# Designing an antibody Fv against a Pseudomonas DUF7693 protein

An arginine stands out in the largely acidic site considered here, a patch of loops and strands on a DUF7693 domain-containing protein from Pseudomonas.

Target sequence: MSAAPLSSRETCQLFRDIALGIRTLRNLDETPWADALGATMVVGADGWIITLRIHEDGRFHCERCESLDGRVYAFDSSQRYGTDPIELLSTWELARLATLLGEM

Starting Fv: VH: QITLKESGPTLVKPTQTLTLTCTVSGFSLTSSSVHWIRQPPGKALEWLGVIRLSGRKKYNAAFMSRLTITKDNSKNQVVLTMNNMDPVDTATYYCARLDRITQGLDYWGQGTLVTVSS VL: DIQMTQSPSSLSASVGDRVTITCKASQDVKNKLAWYQQKPGKAPKLLIYDATKLHTGVPDRFSGSGYGTDFTFTISSLQPEDIATYFCQQSSNGTSTFGQGTKLEIK

A model of the two together, with the target as the first chain:
């Protein structure tokens, strides 16, 4: 039986937990922020695996997120499954997350 | 069950190239980094390098001129290659998994003793 | 390069004793410090991660403390099966460095 996809809302909640300090962000691939500009950064929280696309200007979106139980969110520019989880964050949550990533 | 196992030659002559294969089971090389560590008999652990989830690598500066780490995710194999072996390179060689939750090396292979002598 | 200086290099203690081992990093490694136990002829075993956190299945007589450059590993009541060499390991900045080890013996 295949697992249900991971929703944007579930993925957004993961980012909220990270921004609030409830879950510890880890740099799984050990790519510093400066080296990830224009590329990807692989990070984790509580065993979840998150691939972020980092734009040259420092904006980012969630390319892929895999939950600990193997359910997957994948970015779909055709809007098939709705909104980028990063865009669902409040301004404050996004700023906090960006600070944490920038310190990597 | 998570396991790692080192395989390759146990005797190497000076100047030859050592190739060791770490075969992993119970986890994916796309979700965990694998490190290589060695230990000369009776001496301290010495970190050699890592290959990460994405295939990115980092080496101990002391060895980077003669050290290469590669992997094949589909074969569950990580390969260490070390050129120009010398008797001082005699050691037990380990591969170990980095746990993505703890960031500790939580599973190690049994290690393989590689002797470098004429 | 980050150097890890581990003290003492060897230690002899009696069953039931409190044992303390220290590691000093040459620069700030924050909490990215782990402790390993290695018994003769065996691969190392992870005991402590993030400087203070006990790995699953590790007895609670083992503990770690510290942040930044100075770290302490403690066995609250030494048991016969604790005969081993203990190593600290830093993992900041994408590389890793082990301390030289502390050989623990029972009197």
């Amino acid at each position: 039986m295949s697992a249900a996809p991971l929703s944007s809302r579930e993925t957004c909640q993961l980012f909220r937990d990270i921004a609030l300090g409830i879950r510890t962000l880890r740099n799984l691939d050990e790519t510093p922020w400066a080296d990830a500009l224009g590329a990807t950064m692989v990070v984790g929280a509580d065993g979840w695996i998150i691939t972020l696309r980092i734009h040259e200007d420092g904006r980012f979106h969630c390319e892929r997120c895999e939950s600990l139980d193997g359910r997957v969110y994948a970015f779909d520019s055709s809007q098939r499954y709705g909104t980028d989880p990063i865009e669902l964050l409040s301004t404050w949550e996004l700023a906090r997350l960006a600070t944490l990533l920038g310190e990597m | 069950q998570i396991t790692l196992k080192e395989s390759g030659p146990t005797l190497v002559k000076p100047t030859q190239t050592l190739t060791l294969t770490c075969t992993v089971s119970g986890f994916s090389l796309t979700s965990s980094s694998v490190h290589w560590i060695r230990q000369p008999p009776g001496k301290a652990l010495e970190w050699l390098g890592v290959i990460r989830l994405s295939g990115r690598k980092k080496y101990n500066a002391a060895f980077m001129s003669r050290l290469t780490i590669t992997k094949d995710n589909s074969k569950n194999q990580v390969v260490l290659t070390m050129n120009n072996m010398d008797p001082v390179d005699t050691a037990t060689y380990y591969c170990a998994r980095l746990d993505r939750i703890t960031q500790g090396l939580d599973y190690w292979g049994q290690g393989t003793l590689v002797t470098v002598s004429s | 390069d980050i150097q890890m200086t581990q003290s003492p290099s060897s230690l002899s203690a009696s069953v039931g004793d409190r044992v303390t081992i220290t590691c000093k990093a040459s620069q700030d490694v924050k909490n990215k410090l782990a402790w390993y136990q290695q018994k003769p002829g065996k691969a190392p075993k992870l005991l402590i991660y993030d400087a203070t956190k006990l790995h699953t299945g590790v007895p609670d007589r083992f503990s770690g403390s510290g942040y930044g450059t100075d770290f302490t590993f403690t066995i609250s009541s030494l048991q016969p099966e604790d005969i081993a060499t203990y190593f600290c390991q830093q993992s900041s900045n994408g590389t890793s460095t082990f301390g030289q080890g502390t050989k623990l013996e029972i009197k």

Structures and outcomes alike are computed rather than measured, with each effect drawn from a comparison of predicted interfaces. Numbering runs sequentially along each chain.

In the starting model, target Arg26 forms a salt bridge with light Asp50, hydrogen-bonds to the backbone of heavy Ile101 and lies against heavy Gln103. CDR-H2 covers the target loop from Leu28 to Thr31, while CDR-H3 also reaches target Asp46, Gly47 and Ile49. Each candidate is compared with the parent sequence, meaning the best design so far.

## 1. Heavy Arg56Leu, Thr102Asp and Gln103Glu

When heavy Arg56Leu, Thr102Asp and Gln103Glu are applied, predicted binding weakens greatly. In the parent, heavy Arg56 hydrogen-bonds to target Thr31, which a leucine side chain cannot do. Acids near target Arg26 might look attractive, but the candidate has no reliable placement, and the cause cannot be assigned to any one substitution.

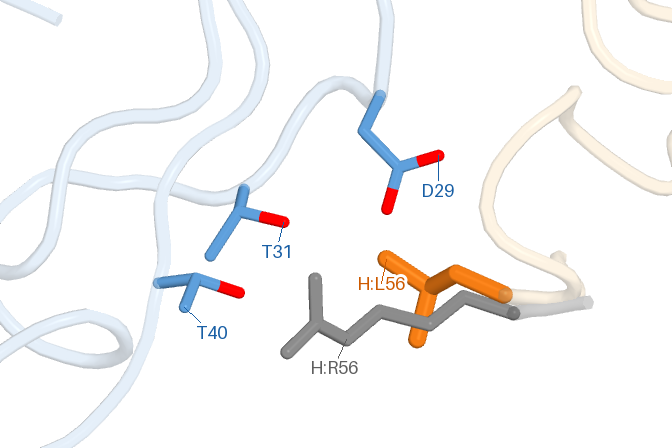
Heavy Arg56Leu is overlaid on the parent's pose, with the old side chain gray, the new one orange and target Asp29, Thr31 and Thr40 blue. The close-ups each come from a single predicted structure, whose polar contacts are dashed; the discussion ignores those that don't recur across predictions.

## 2. Heavy Ser31Arg, Ser54Thr and Ile101Val

With heavy Ser31Arg, Ser54Thr and Ile101Val, modelled binding improves on the parent. Where heavy Ser31 only grazes target Ile49, arginine packs against it and forms a salt bridge with target Glu66. Heavy Thr54 keeps a side-chain hydrogen bond to target Asp29 and trades a backbone bond for packing. Heavy Val101 packs less than isoleucine but still bonds to target Arg26, and heavy Arg52 loses its bond to the target Asp29 backbone. The salt bridge plausibly helps, though it is not tested alone. All three substitutions are carried forward.

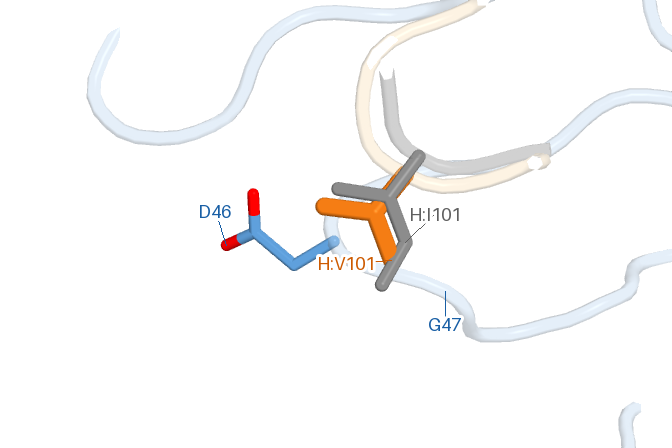
Heavy Ile101Val is shown beside target Asp46 and Gly47.

## 3. Heavy Thr54Pro and light Asp50Phe

Modelling heavy Thr54Pro with light Asp50Phe suggests much poorer binding. No dependable pose emerges, but proline lacks the hydroxyl that bonds to target Asp29, and phenylalanine cannot form a salt bridge with target Arg26. Either loss could matter.

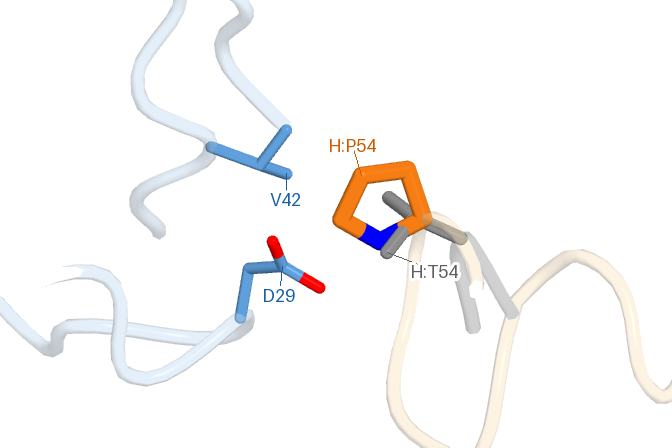
Heavy Thr54Pro is overlaid on the parent's pose near target Asp29 and Val42.

## 4. Heavy Arg100Ser

Computed binding for heavy Arg100Ser is about equal to the parent's. Arginine bonds to the target Gly47 backbone and packs there and on Ile49, whereas serine hardly reaches the surface. Heavy Arg31 picks up a bond to that same backbone, which may compensate. The parent stays.

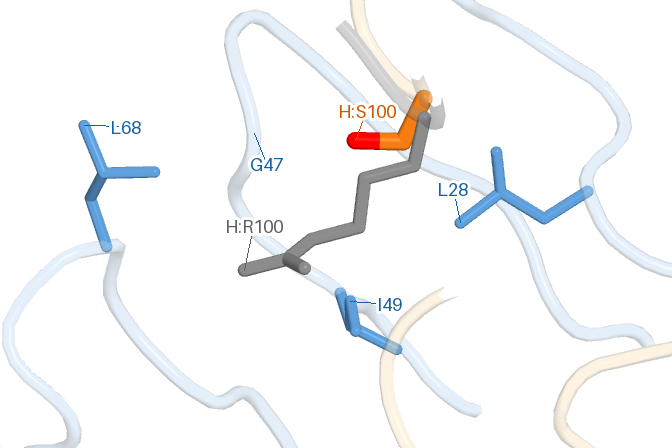
Heavy Arg100Ser is shown with target Leu28, Gly47 and Ile49.

## 5. Heavy Arg100Asn

Predicted affinity for the heavy Arg100Asn candidate goes up. Asparagine gives up arginine's contacts with target Gly47 and Ile49 and settles against target Leu28. Serine only brushes that leucine, so a little more reach may be what helps. Heavy Asn100 joins the parent sequence.

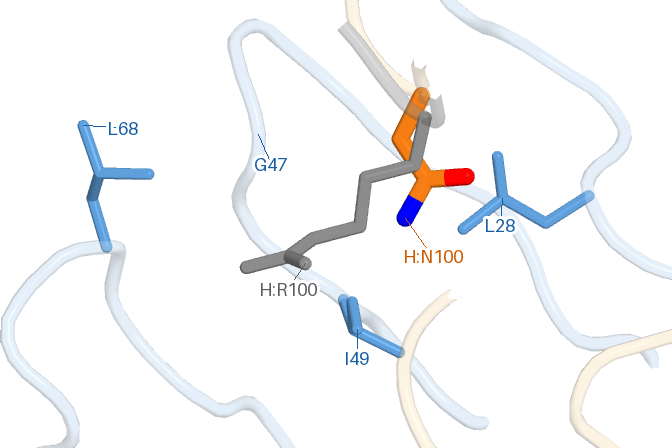
Heavy Arg100Asn is shown with target Leu28, Gly47 and Ile49.

## 6. Heavy Leu53Tyr

For heavy Leu53Tyr, the prediction is greatly weakened binding. Leucine makes a hydrophobic contact with target Leu28 and Ile49. A larger, rigid ring with a polar tip probably fits poorly there, although the candidate's placement is too uncertain to show this.

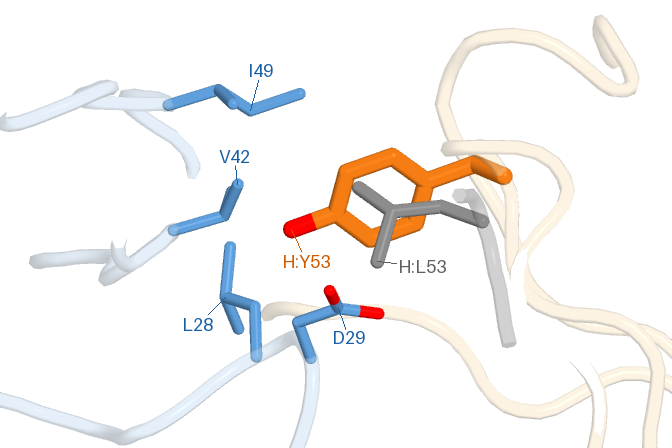
Heavy Leu53Tyr is shown among target Leu28, Asp29, Val42 and Ile49.

## 7. Heavy Val101Ile and light Ser92Gln

When heavy Val101Ile and light Ser92Gln are applied, binding is expected to persist essentially unchanged. In the current parent, heavy Val101 rests on target Asp46 and bonds through its backbone to target Arg26. Isoleucine keeps both contacts and adds target Gly47, without evident benefit. Neither residue at light 92 holds a steady contact, and neither substitution is kept.

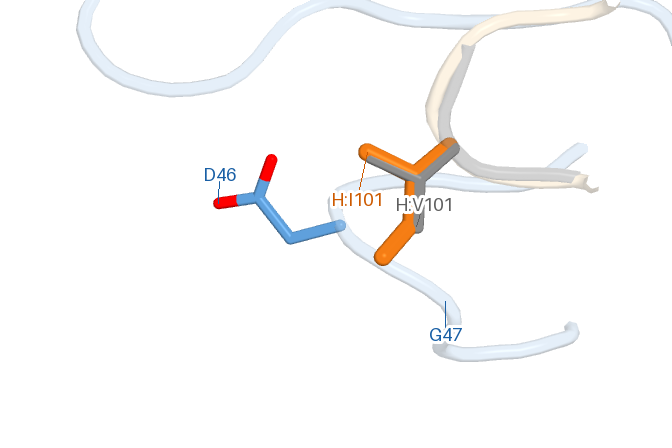
Heavy Val101Ile is shown beside target Asp46 and Gly47.

## 8. Heavy Gln103Gly

With heavy Gln103Gly, modelled binding deteriorates. Glycine removes the side chain lying against target Arg26. The backbones of heavy Asn100 and Thr102 gain hydrogen bonds to that arginine, and heavy Arg31 packs against target Glu66, but these apparently cannot repay the lost packing or the added loop flexibility.

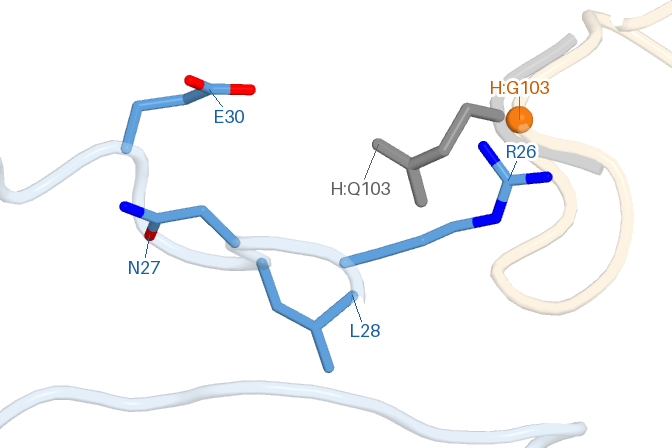
Heavy Gln103Gly is shown with target Arg26, Asn27, Leu28 and Glu30.

## 9. Heavy Asn100Trp

Modelling heavy Asn100Trp suggests far poorer binding. The indole lies on target Gly47 instead of Leu28, and heavy Val101 loses contact with target Asp46. New polar contacts from heavy Arg52 and light Gly94 to target Glu30 do not rescue it. The bulky ring may displace CDR-H3.

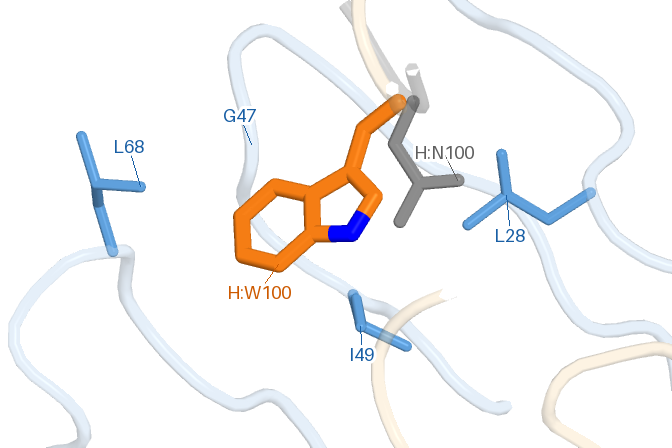
Heavy Asn100Trp is shown with target Leu28, Gly47 and Ile49.

## 10. Heavy Thr54Arg, Asn100Gly and Gln103Glu

Computed binding for heavy Thr54Arg, Asn100Gly and Gln103Glu is far worse than the parent's. The original threonine contacts target Asp29 and Val42, the asparagine target Leu28, and the glutamine target Arg26. The new charges look complementary on paper, but no trustworthy pose results, so the contacts cannot explain the loss.

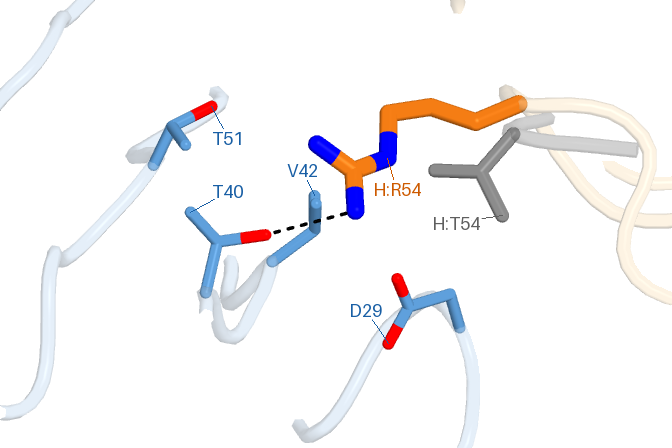
Heavy Thr54Arg is shown with target Asp29, Thr40, Val42 and Thr51.

## 11. Heavy Arg56Lys and Val101Gly, light Lys53Ile

Predicted affinity with heavy Arg56Lys, heavy Val101Gly and light Lys53Ile drops sharply. Heavy Lys56 still bonds to target Thr31 and forms a salt bridge with target Asp29, but heavy Thr54 loses its bond to that aspartate. Heavy Gly101 loses both the packing on target Asp46 and the backbone bond to target Arg26. Light Ile53 gives up only a glancing contact with target Thr24. The heavy-chain losses seem the likelier cause, though none is isolated.

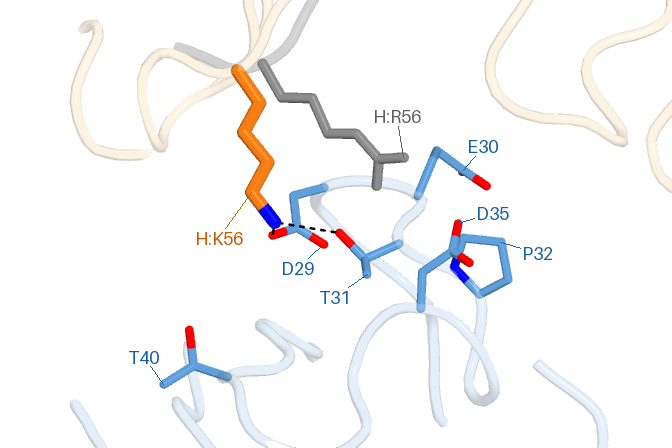
Heavy Arg56Lys is shown near target Asp29, Glu30 and Thr31.

## 12. Heavy Val101Ile

For heavy Val101Ile alone, the prediction is roughly unchanged binding. Isoleucine again adds target Gly47 to valine's contacts with target Arg26 and Asp46. Either beta-branched residue seems adequate, and valine stays.

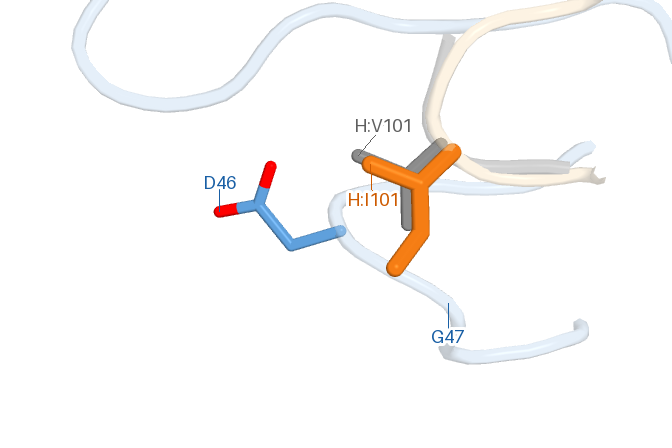
Heavy Val101Ile is shown next to target Asp46 and Gly47.

## 13. Heavy Arg52Val and Asn100Tyr

When heavy Arg52Val and Asn100Tyr are applied, binding is expected to weaken greatly. Valine keeps arginine's contact with target Asp29 but not Glu30, while tyrosine still touches target Leu28. Packing shifts across CDR-H2, and hydrogen bonds disappear from heavy Thr54 to target Asp29 and from heavy Val101 to target Arg26. Either substitution might be unseating the loops.

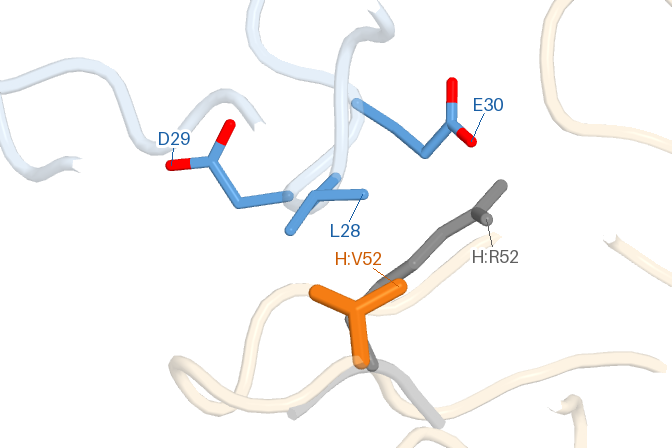
Heavy Arg52Val is shown with target Leu28, Asp29 and Glu30.

## 14. Heavy Leu98Glu and Gln103Met

With heavy Leu98Glu and Gln103Met, modelled binding improves. Methionine keeps glutamine's packing against target Arg26 and extends it to target Leu28, a natural partner for a flexible, nonpolar chain. Heavy 98 has no stable target contact before or after, although an indirect contribution remains possible. Both substitutions are carried forward.

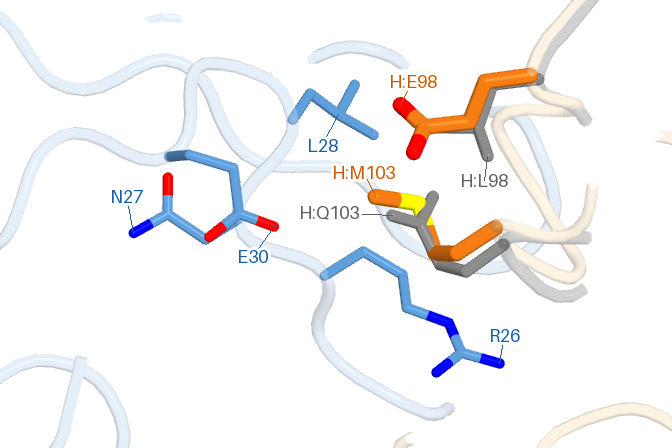
Heavy Gln103Met and Leu98Glu are shown with target Arg26, Asn27, Leu28 and Glu30.

## 15. Light Asp50Asn

Modelling light Asp50Asn suggests much poorer binding. The salt bridge with target Arg26 dwindles to a marginal contact. Because asparagine is nearly the same size as aspartate, the missing charge is the likely reason.

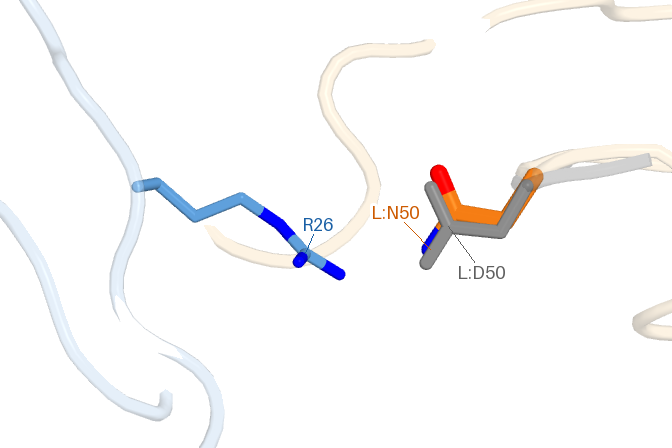
Light Asp50Asn is shown beside target Arg26.

## The resulting design

Candidate 14 is the best overall and is predicted to bind far better than the start. It carries heavy Ser31Arg, Ser54Thr, Leu98Glu, Arg100Asn, Ile101Val and Gln103Met, with the light chain unchanged.

Final Fv: VH: QITLKESGPTLVKPTQTLTLTCTVSGFSLTRSSVHWIRQPPGKALEWLGVIRLTGRKKYNAAFMSRLTITKDNSKNQVVLTMNNMDPVDTATYYCAREDNVTMGLDYWGQGTLVTVSS VL: DIQMTQSPSSLSASVGDRVTITCKASQDVKNKLAWYQQKPGKAPKLLIYDATKLHTGVPDRFSGSGYGTDFTFTISSLQPEDIATYFCQQSSNGTSTFGQGTKLEIK

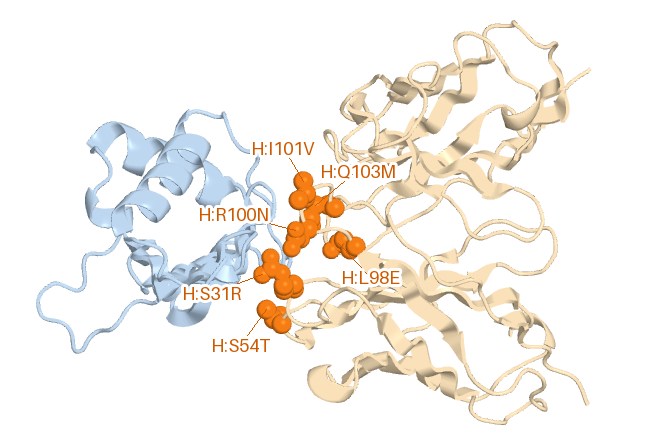
The final complex is shown with the target pale blue, the binder pale orange and side chains that differ from the start as orange spheres.

## What this target wants

The predictions favor surrounding target Arg26 with a negative charge at light 50, a backbone hydrogen bond from valine or isoleucine at heavy 101, and a long side chain such as methionine at heavy 103. Around target Leu28 they favor leucine at heavy 53 and a compact asparagine at heavy 100.

The best model also uses heavy Arg31 to span target Ile49 and Glu66, a small hydroxyl-bearing residue at heavy 54 for target Asp29, and arginines at heavy 52 and 56 along the acidic loop. These positions change only in combination, so their individual worth is less certain.

The predictions argue against neutralizing light Asp50, placing large aromatics at heavy 53 or 100, and stripping contacting CDR-H3 residues to glycine.